# Reading an antibody interface with peptidase M4

The target is peptidase M4 from Sphingomonas, possibly a single domain of it: MKPHILLPLLALSGALLPTAASAAPKPKLTMAQARAIALKRAPGAIKDAEYEHEGRGWRFSFDILQGKRIHEIGVDAMTGAIVEDKYEALDSKD

The starting antibody Fv, numbered sequentially along each chain, is: VH: QVQLVQSGAEVKKPGASVKVSCKASGYTFNRKAMHWVRQAPGQGLEYMGWIAPSSGGTNYAQKFQGRVTMTRDTSISTVYMEVRRLRSDDTAVYYCATSRGLNIVWGQGTLVTVSS VL: DIVMTQSPSSLSASVGDRVTITCRASQNVSNLLHWYQHEPGKAPKLLIYAASSLAGGVTSRFSGSGSGTDFTLTISTLQPEDFATYYCLQKYSYLLTFGGGTKVDIK

This is the structural model for those sequences.
Amino acid sequence: MKPHILLPLLALSGALLPTAASAAPKPKLTMAQARAIALKRAPGAIKDAEYEHEGRGWRFSFDILQGKRIHEIGVDAMTGAIVEDKYEALDSKD
Amino acid sequence: QVQLVQSGAEVKKPGASVKVSCKASGYTFNRKAMHWVRQAPGQGLEYMGWIAPSSGGTNYAQKFQGRVTMTRDTSISTVYMEVRRLRSDDTAVYYCATSRGLNIVWGQGTLVTVSS
Amino acid sequence: DIVMTQSPSSLSASVGDRVTITCRASQNVSNLLHWYQHEPGKAPKLLIYAASSLAGGVTSRFSGSGSGTDFTLTISTLQPEDFATYYCLQKYSYLLTFGGGTKVDIK
């Protein structure tokens, strides 16, 4: 009956705006809290840490040496959830 | 293989702006922060800040807050670093860098010369 | 910002000397302190990561120690190729900071 809501949304299809740069949010967890969570998950020697963003949000990423492998643990900076848990070789060329 | 390729050298006058690009290849662009570091002649390394390519989120060292803007274009795997209101003491080689595991990958550096 | 105070700012030493460079953080940075060697015209080279771990391909003449706020880089037997400037870097904060650097000149 009323198909004339043919969408001013066409006029908004150019709404693919570039993502503007903005200040990174302050983490809710401290480095000490995130570090403890990571070590509980993956006991070992922490060799590096970064505060970063990936598709799942802002996180602390820890590289933890376990034997001859690096165990990478990502801890969500706002919730403390483990959001990454993977291994890589010490001498990766990537 | 991970590579960071920066734009070429630039000569600028005081009061101008410069925008340096850093194009990433050989890894997933939006996984790790891109860091910017500079070295003026005869001076130490000076950390400027970082951008998270996935979100565009930035953090700037206090000295550069208000003068530096970092942006990115994810469609071409490129980050940009802009310094405004250039002074002669902004003459430096500017580097982008990102981590890969325990390794750091550095761009080749971009000389920006600020002279009248 | 975490301030990293590095000393000395410069030094001269002979080949064969033991050289010690220090770095002090304005707050606890745990073991997240890295040491870099920088030669003019080149990108910085990682020497020591996580305070004391030797980076791949780096000669064992370099060693690092410390945790918390006080850190030391040691060159056990200075060689002519060790002419460079050395920097500490903390990665504990989400905003990284370098020390002021130590220029090592070989007599």

Every structure and outcome here comes from a computational model, and none has been tested by experiment.

## Trial 1

What happens when two aromatic rings arrive together, through VH R100Y in CDR-H3 and VL L32F in CDR-L1?

Predicted affinity is far lower, so the starting design remains the baseline. VH R100 only grazes target D94, whereas VL L32 nestles against target M31, D48 and A49. A rigid phenylalanine may crowd that site, but the variant cannot be placed reliably on the target, and neither substitution can be singled out.

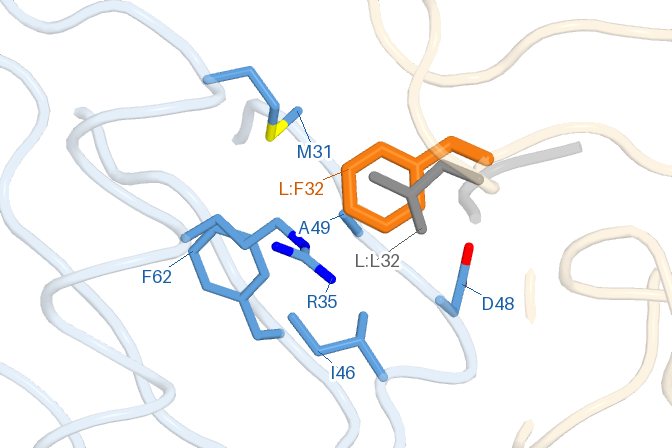
VL L32F, with the old side chain gray and the new one orange, near target M31, D48 and A49 in blue. Only one of the repeated predictions is pictured each time, with dashes for its possible hydrogen bonds; the description keeps to bonds found in a majority of the models.

## Trial 2

How does the design respond to VH S99P in CDR-H3 and VL K91Q in CDR-L3?

It is predicted to bind more weakly, and the baseline stays. VH S99 hydrogen-bonds to target E50, and VL K91 forms a salt bridge with target D48. Proline lacks the hydroxyl and glutamine lacks the charge, so both could loosen the hold on this acidic strand. The model gives no dependable arrangement in which to check that.

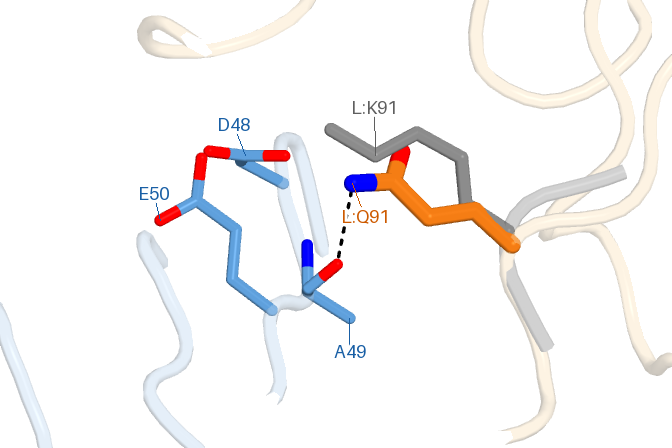
VL K91Q beside target D48, A49 and E50.

## Trial 3

What do VL S30N in CDR-L1 and VL Y49I in the framework do?

Predicted affinity is about the same, and neither is kept. The hydrogen bond from VL S30 to target R35 fades to a glancing contact with asparagine. Isoleucine rests against target K47 just as tyrosine does, which suggests that this contact does not require a ring.

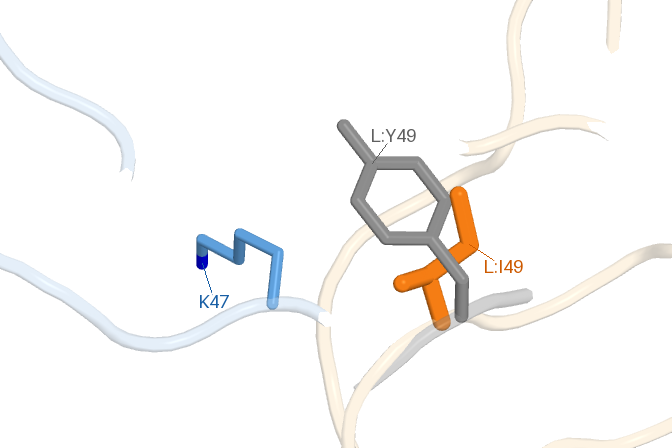
VL Y49I next to target K47.

## Trial 4

What follows from pairing VH S54L in CDR-H2 with VL S30D in CDR-L1?

The modelled interaction holds steady, and the baseline is retained. Leucine trades serine's hydrogen bonds to target H53 for packing, while aspartate turns the hydrogen bond with target R35 into a salt bridge. The antibody also shifts, so VH L102 leaves target K47 and VL N31 loses its hydrogen bond to target R35. These gains and losses may cancel.

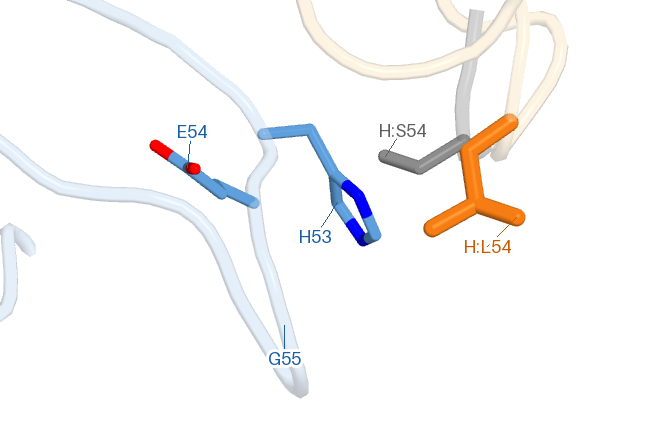
VH S54L alongside target H53, E54 and G55.

## Trial 5

How do VL S30A in CDR-L1 and VL Y94M in CDR-L3 fare?

Predicted affinity is higher, and this pair enters the baseline. Alanine gives up the hydrogen bond to target R35 and only brushes it. Methionine, flexible and nonpolar, lies against target P27 and Y51 as tyrosine did. These contacts do not explain the gain, though they suggest that the serine's hydrogen bond is dispensable.

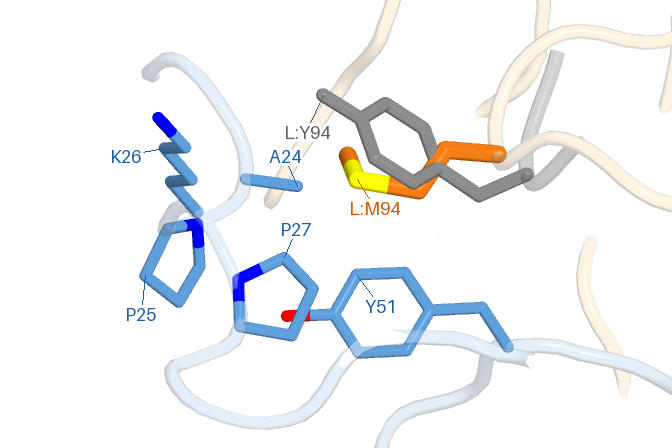
VL Y94M near target P27 and Y51.

## Trial 6

What comes of two neighboring substitutions in CDR-H3, VH G101R and VH L102I?

The design is predicted to bind more tightly, and both are carried forward. Glycine makes only faint contact with target D48, D63 and K93. Arginine reaches target E88 to form a salt bridge and also leans on target S92. Isoleucine preserves leucine's contact with target K47. A long, positive side chain on this acidic surface is a plausible source of the gain, although it is not tested alone.

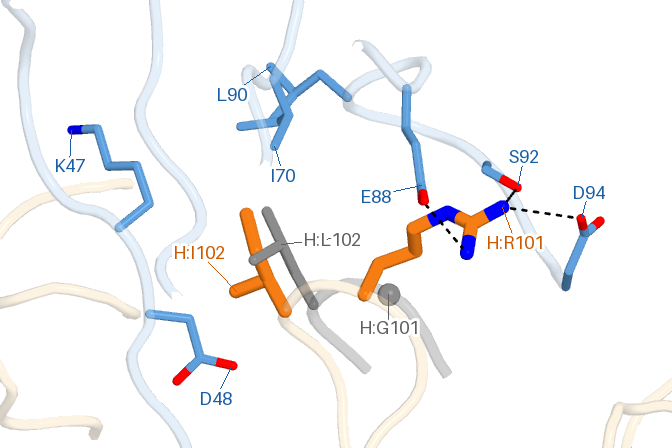
VH G101R and L102I among target K47, D48, E88 and S92.

## Trial 7

Where do VH S54Q in CDR-H2 and VH S99K in CDR-H3 leave the design?

By the model, it is about as likely to bind, so neither is adopted. Glutamine replaces the hydrogen bonds to target H53 with packing against target H53 and E54 and a hydrogen bond to the target G55 backbone. Lysine swaps the hydrogen bond to target E50 for packing there and salt bridges with target D48 and D63. The cost of stripping water from these charges may offset their pairing.

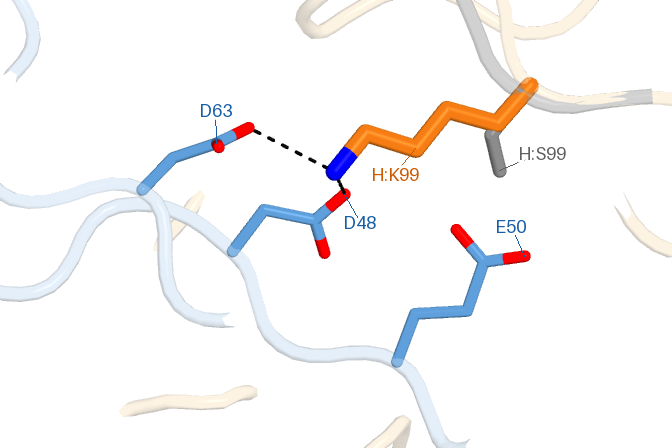
VH S99K with target D48, E50 and D63.

## Trial 8

What is the effect of VH I104Q in CDR-H3 together with VL M94T in CDR-L3?

The modelled interaction gets stronger, making this the new baseline. Neither residue at VH 104 touches the target consistently. The smaller threonine keeps methionine's contact with target Y51 but loses target P27. Meanwhile, target E50 switches its hydrogen bond from VH S99 to the backbone of VH A33. The benefit may be indirect, since the contacts offer no clear cause.

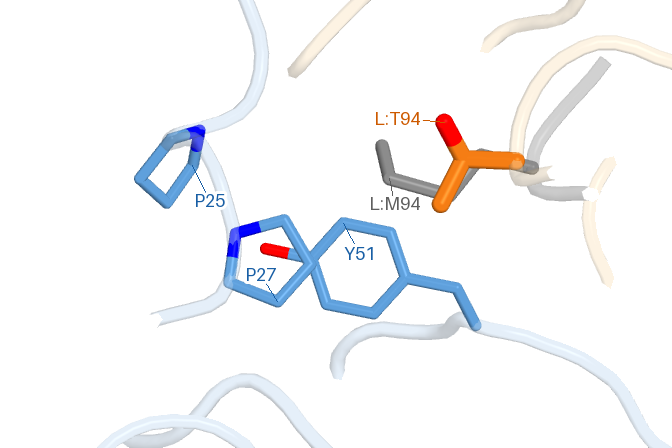
VL M94T beside target P25, P27 and Y51.

## Trial 9

How does the model judge VH T58K in CDR-H2 combined with VL L32I in CDR-L1?

It predicts weaker binding, and both are dropped. Lysine keeps threonine's backbone hydrogen bonds to target S22 and A24. Isoleucine, which branches closer to the backbone than leucine, retains target A49 but loses target M31 and D48. Target E50 also exchanges its bond to VH A33 for a salt bridge with VL K91. Poorer packing at VL 32 is a reasonable explanation, though the lysine may contribute.

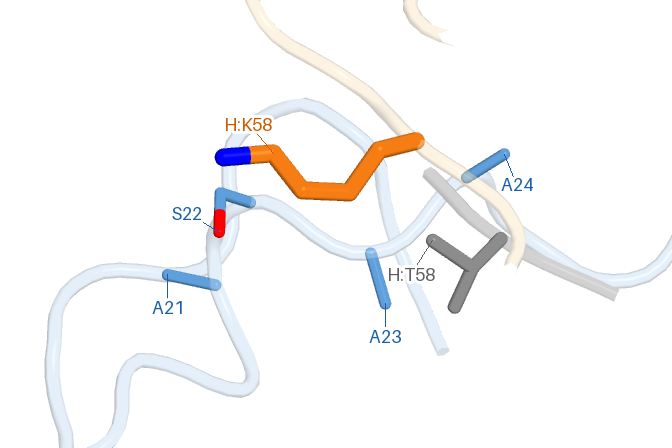
VH T58K along target A21, S22, A23 and A24.

## Trial 10

What if VH A52V in CDR-H2 and VL T94L in CDR-L3 add nonpolar bulk?

Predicted affinity hardly moves, and the baseline stands. Valine meets target W58 as alanine does, and leucine adds target P27 to the existing contact with target Y51. VH R31 gains contact with target H53, and target E50 returns from VH A33 to VH S99. Reaching target P27 appears to offer little.

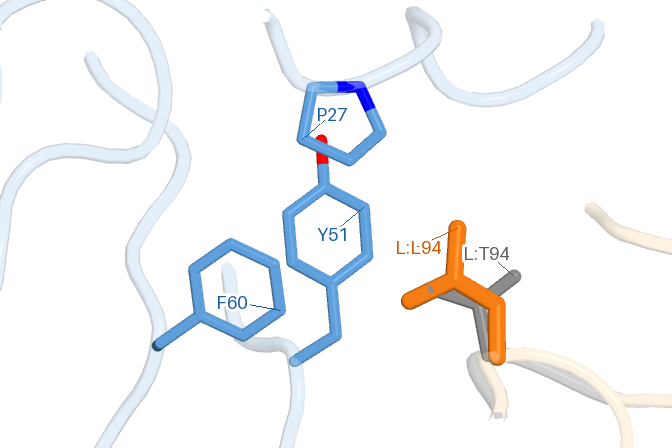
VL T94L near target P27, Y51 and F60.

## Trial 11

What results from VH G57S in CDR-H2 and VH S99I in CDR-H3?

The design is more likely to bind, by the model, and becomes the baseline. Serine settles against target A24 and W58, which glycine only skims, while VH A52 loses contact with that tryptophan. VH S99 by now just brushes target D48 and E50, and isoleucine has no lasting contact.

Nearby, VH R101 gains a backbone hydrogen bond to target D48 and contact with target D63, and VH N103 meets target K93. Closer CDR-H2 packing, a reseated CDR-H3 or both could be responsible.

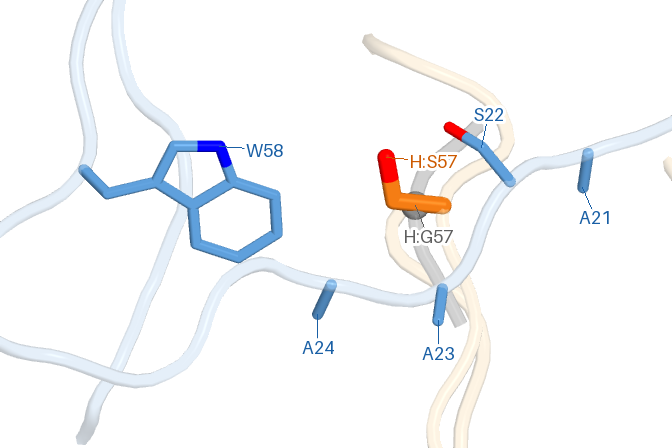
VH G57S next to target S22, A24 and W58.

## Trial 12

How does CDR-H2 respond to VH S54V and VH S57I?

The modelled interaction gets much weaker, so both serines stay. Valine loses the hydrogen bond to target H53 and finds no stable replacement. Isoleucine keeps target A24 and W58 and adds target H53, so lost packing is not the explanation. Leucine and glutamine at VH 54 are tolerated in earlier pairs, which points tentatively to excess bulk at VH 57, although valine's branching could also strain the loop.

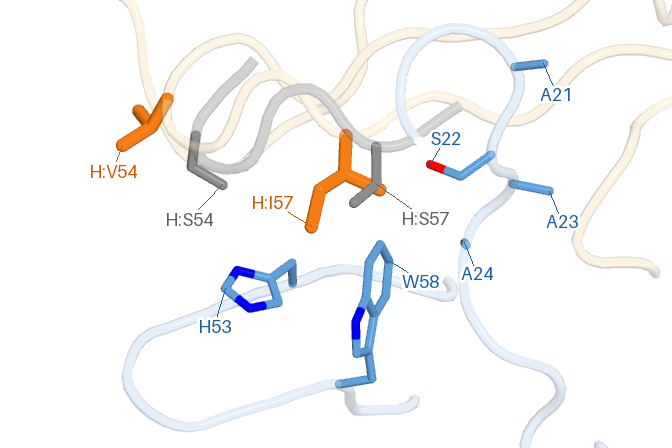
VH S57I and S54V among target A24, H53 and W58.

## Trial 13

What happens with VH S55A in CDR-H2 and VH R100I in CDR-H3?

The design is predicted to bind about as tightly, and neither is kept. Alanine preserves serine's contact with target H53. Isoleucine forfeits the salt bridge that VH R100 now makes with target D94 and scarcely reaches target D48 and E50. A new salt bridge from VH K32 to target E50 may compensate, as may renewed contact between VH A52 and target W58.

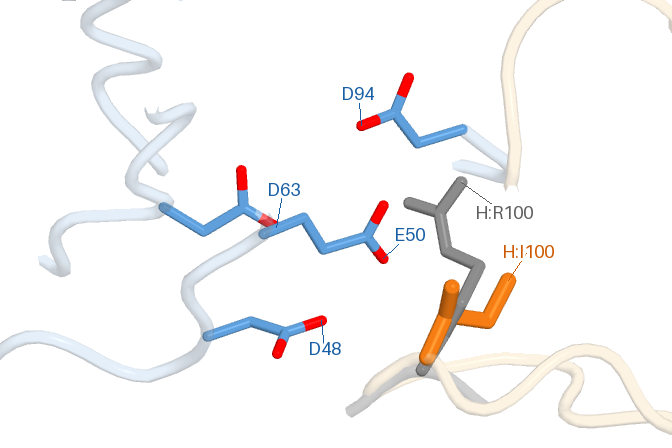
VH R100I with target D48, E50, D63 and D94.

## Trial 14

And how do VH R100P in CDR-H3 and VL Y92I in CDR-L3 compare with the baseline?

Predicted affinity is much lower, and the pair is discarded. Proline loses the salt bridge to target D94 and lies against target K93, which VH N103 releases. Isoleucine keeps tyrosine's contact with target M31, but VL L32 loses its own. The same salt bridge disappears without a net penalty in trial 13, so proline's backbone constraint or poorer packing around target M31 seems the likelier cause.

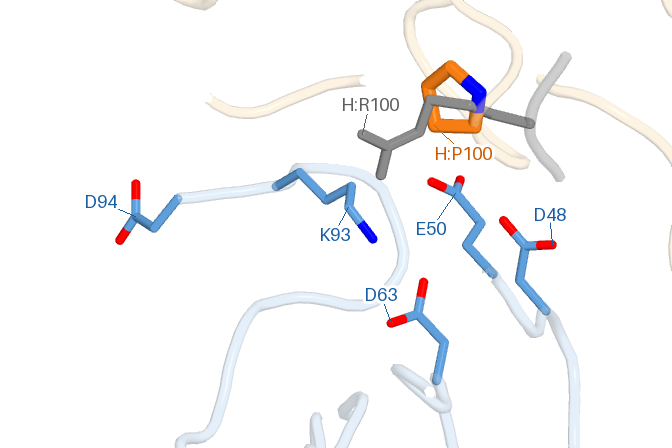
VH R100P near target D48, K93 and D94.

## Trial 15

What comes of replacing two asparagines, through VH N30T in CDR-H1 and VH N103A in CDR-H3?

The modelled interaction is essentially unchanged, and so the baseline remains. Threonine lightly touches target H53, where asparagine has no steady partner. The short alanine loses target K93, and VH K32 loses its salt bridge with target E52. Neither contact appears essential here.

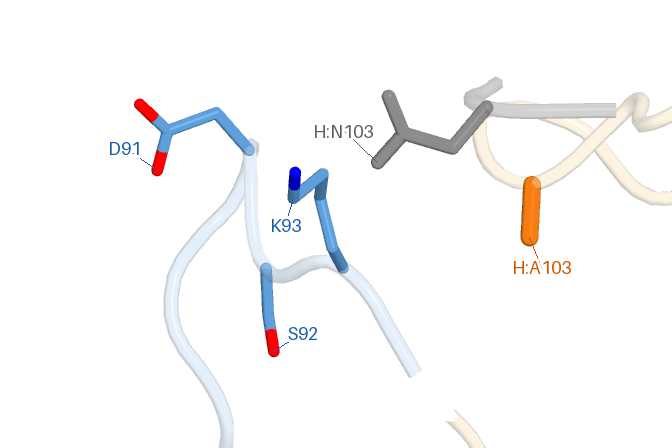
VH N103A beside target D91, S92 and K93.

## Trial 16

What if VH N103A is paired instead with VL S52D in CDR-L2?

Predicted affinity stays level, and neither is adopted. This time alanine maintains the contact with target K93. Aspartate forms a salt bridge with target K47, whereas serine makes no regular contact. That lysine already has several VL partners, so another may add little.

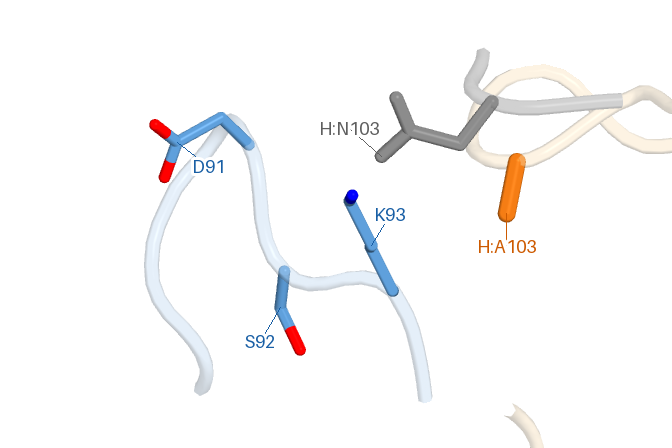
VH N103A and the target loop residues D91, S92 and K93.

## Trial 17

How do two conservative substitutions fare, VH R31K in CDR-H1 and VL Y49F in the framework?

The model finds binding about equally likely, and the baseline is kept. Lysine preserves the salt bridge with target E54 and avoids arginine's close approach to the positive target K86, but VH K32 loses its bridge to target E52. Phenylalanine still rests on target K47, suggesting that tyrosine's hydroxyl matters little.

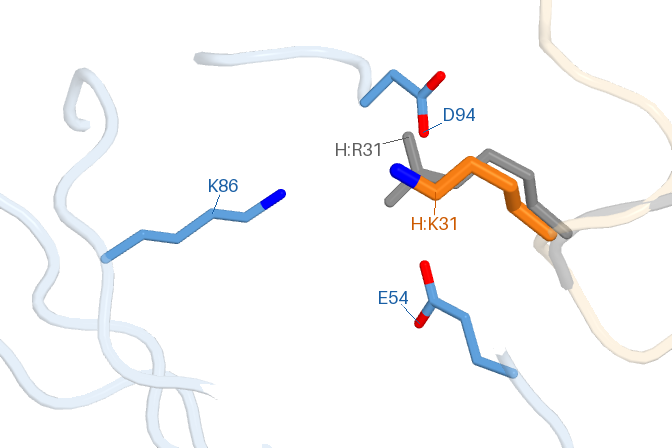
VH R31K near target E54, K86 and D94.

## The final design and what this target wants

The best design overall comes from trial 11, with far higher predicted affinity than the start and a confidently modelled interface. It carries VH G57S, S99I, G101R, L102I and I104Q, along with VL S30A and Y94T.

Its sequence is: VH: QVQLVQSGAEVKKPGASVKVSCKASGYTFNRKAMHWVRQAPGQGLEYMGWIAPSSGSTNYAQKFQGRVTMTRDTSISTVYMEVRRLRSDDTAVYYCATIRRINQVWGQGTLVTVSS VL: DIVMTQSPSSLSASVGDRVTITCRASQNVANLLHWYQHEPGKAPKLLIYAASSLAGGVTSRFSGSGSGTDFTLTISTLQPEDFATYYCLQKYSTLLTFGGGTKVDIK

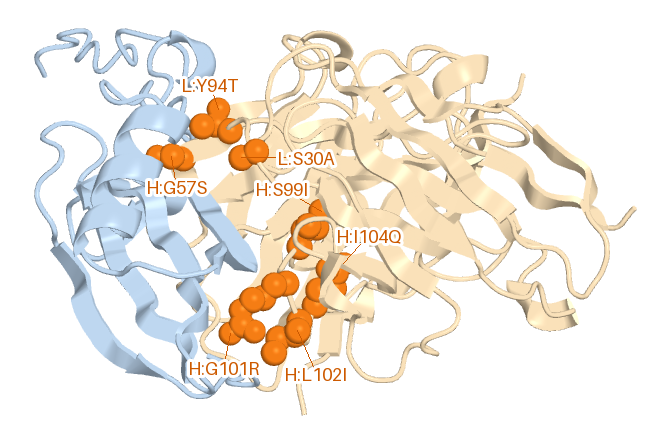
The whole final complex, with the target pale blue, the binder pale orange and side chains that differ from the start as orange spheres.

The predictions favor positive side chains facing the target's acidic strands. VL K91 pairs with target D48, VH K32 with target E52, and VH R31 with target E54. In the final model, VH R101 pairs with target D63 rather than E88 and stretches across target K47, D48 and I70. Further salt bridges bring no clear predicted gain in the pairs tried.

Around these charges, the predictions favor closely fitted packing. VH W50 and a small serine at VH 57 cover target A24 and W58, while the VH T58 backbone bonds to target S22 and A24. VL L32 and Y92 hold target M31, and VL 49 offers target K47 an aromatic or aliphatic surface. Small residues suffice at VL 30 and VL 94.

The predictions argue against proline at VH 99 or 100, valine and isoleucine together at VH 54 and 57, and the replacements tried for VL L32, K91 and Y92. Each warning comes from paired substitutions, so the share belonging to any single position remains an inference.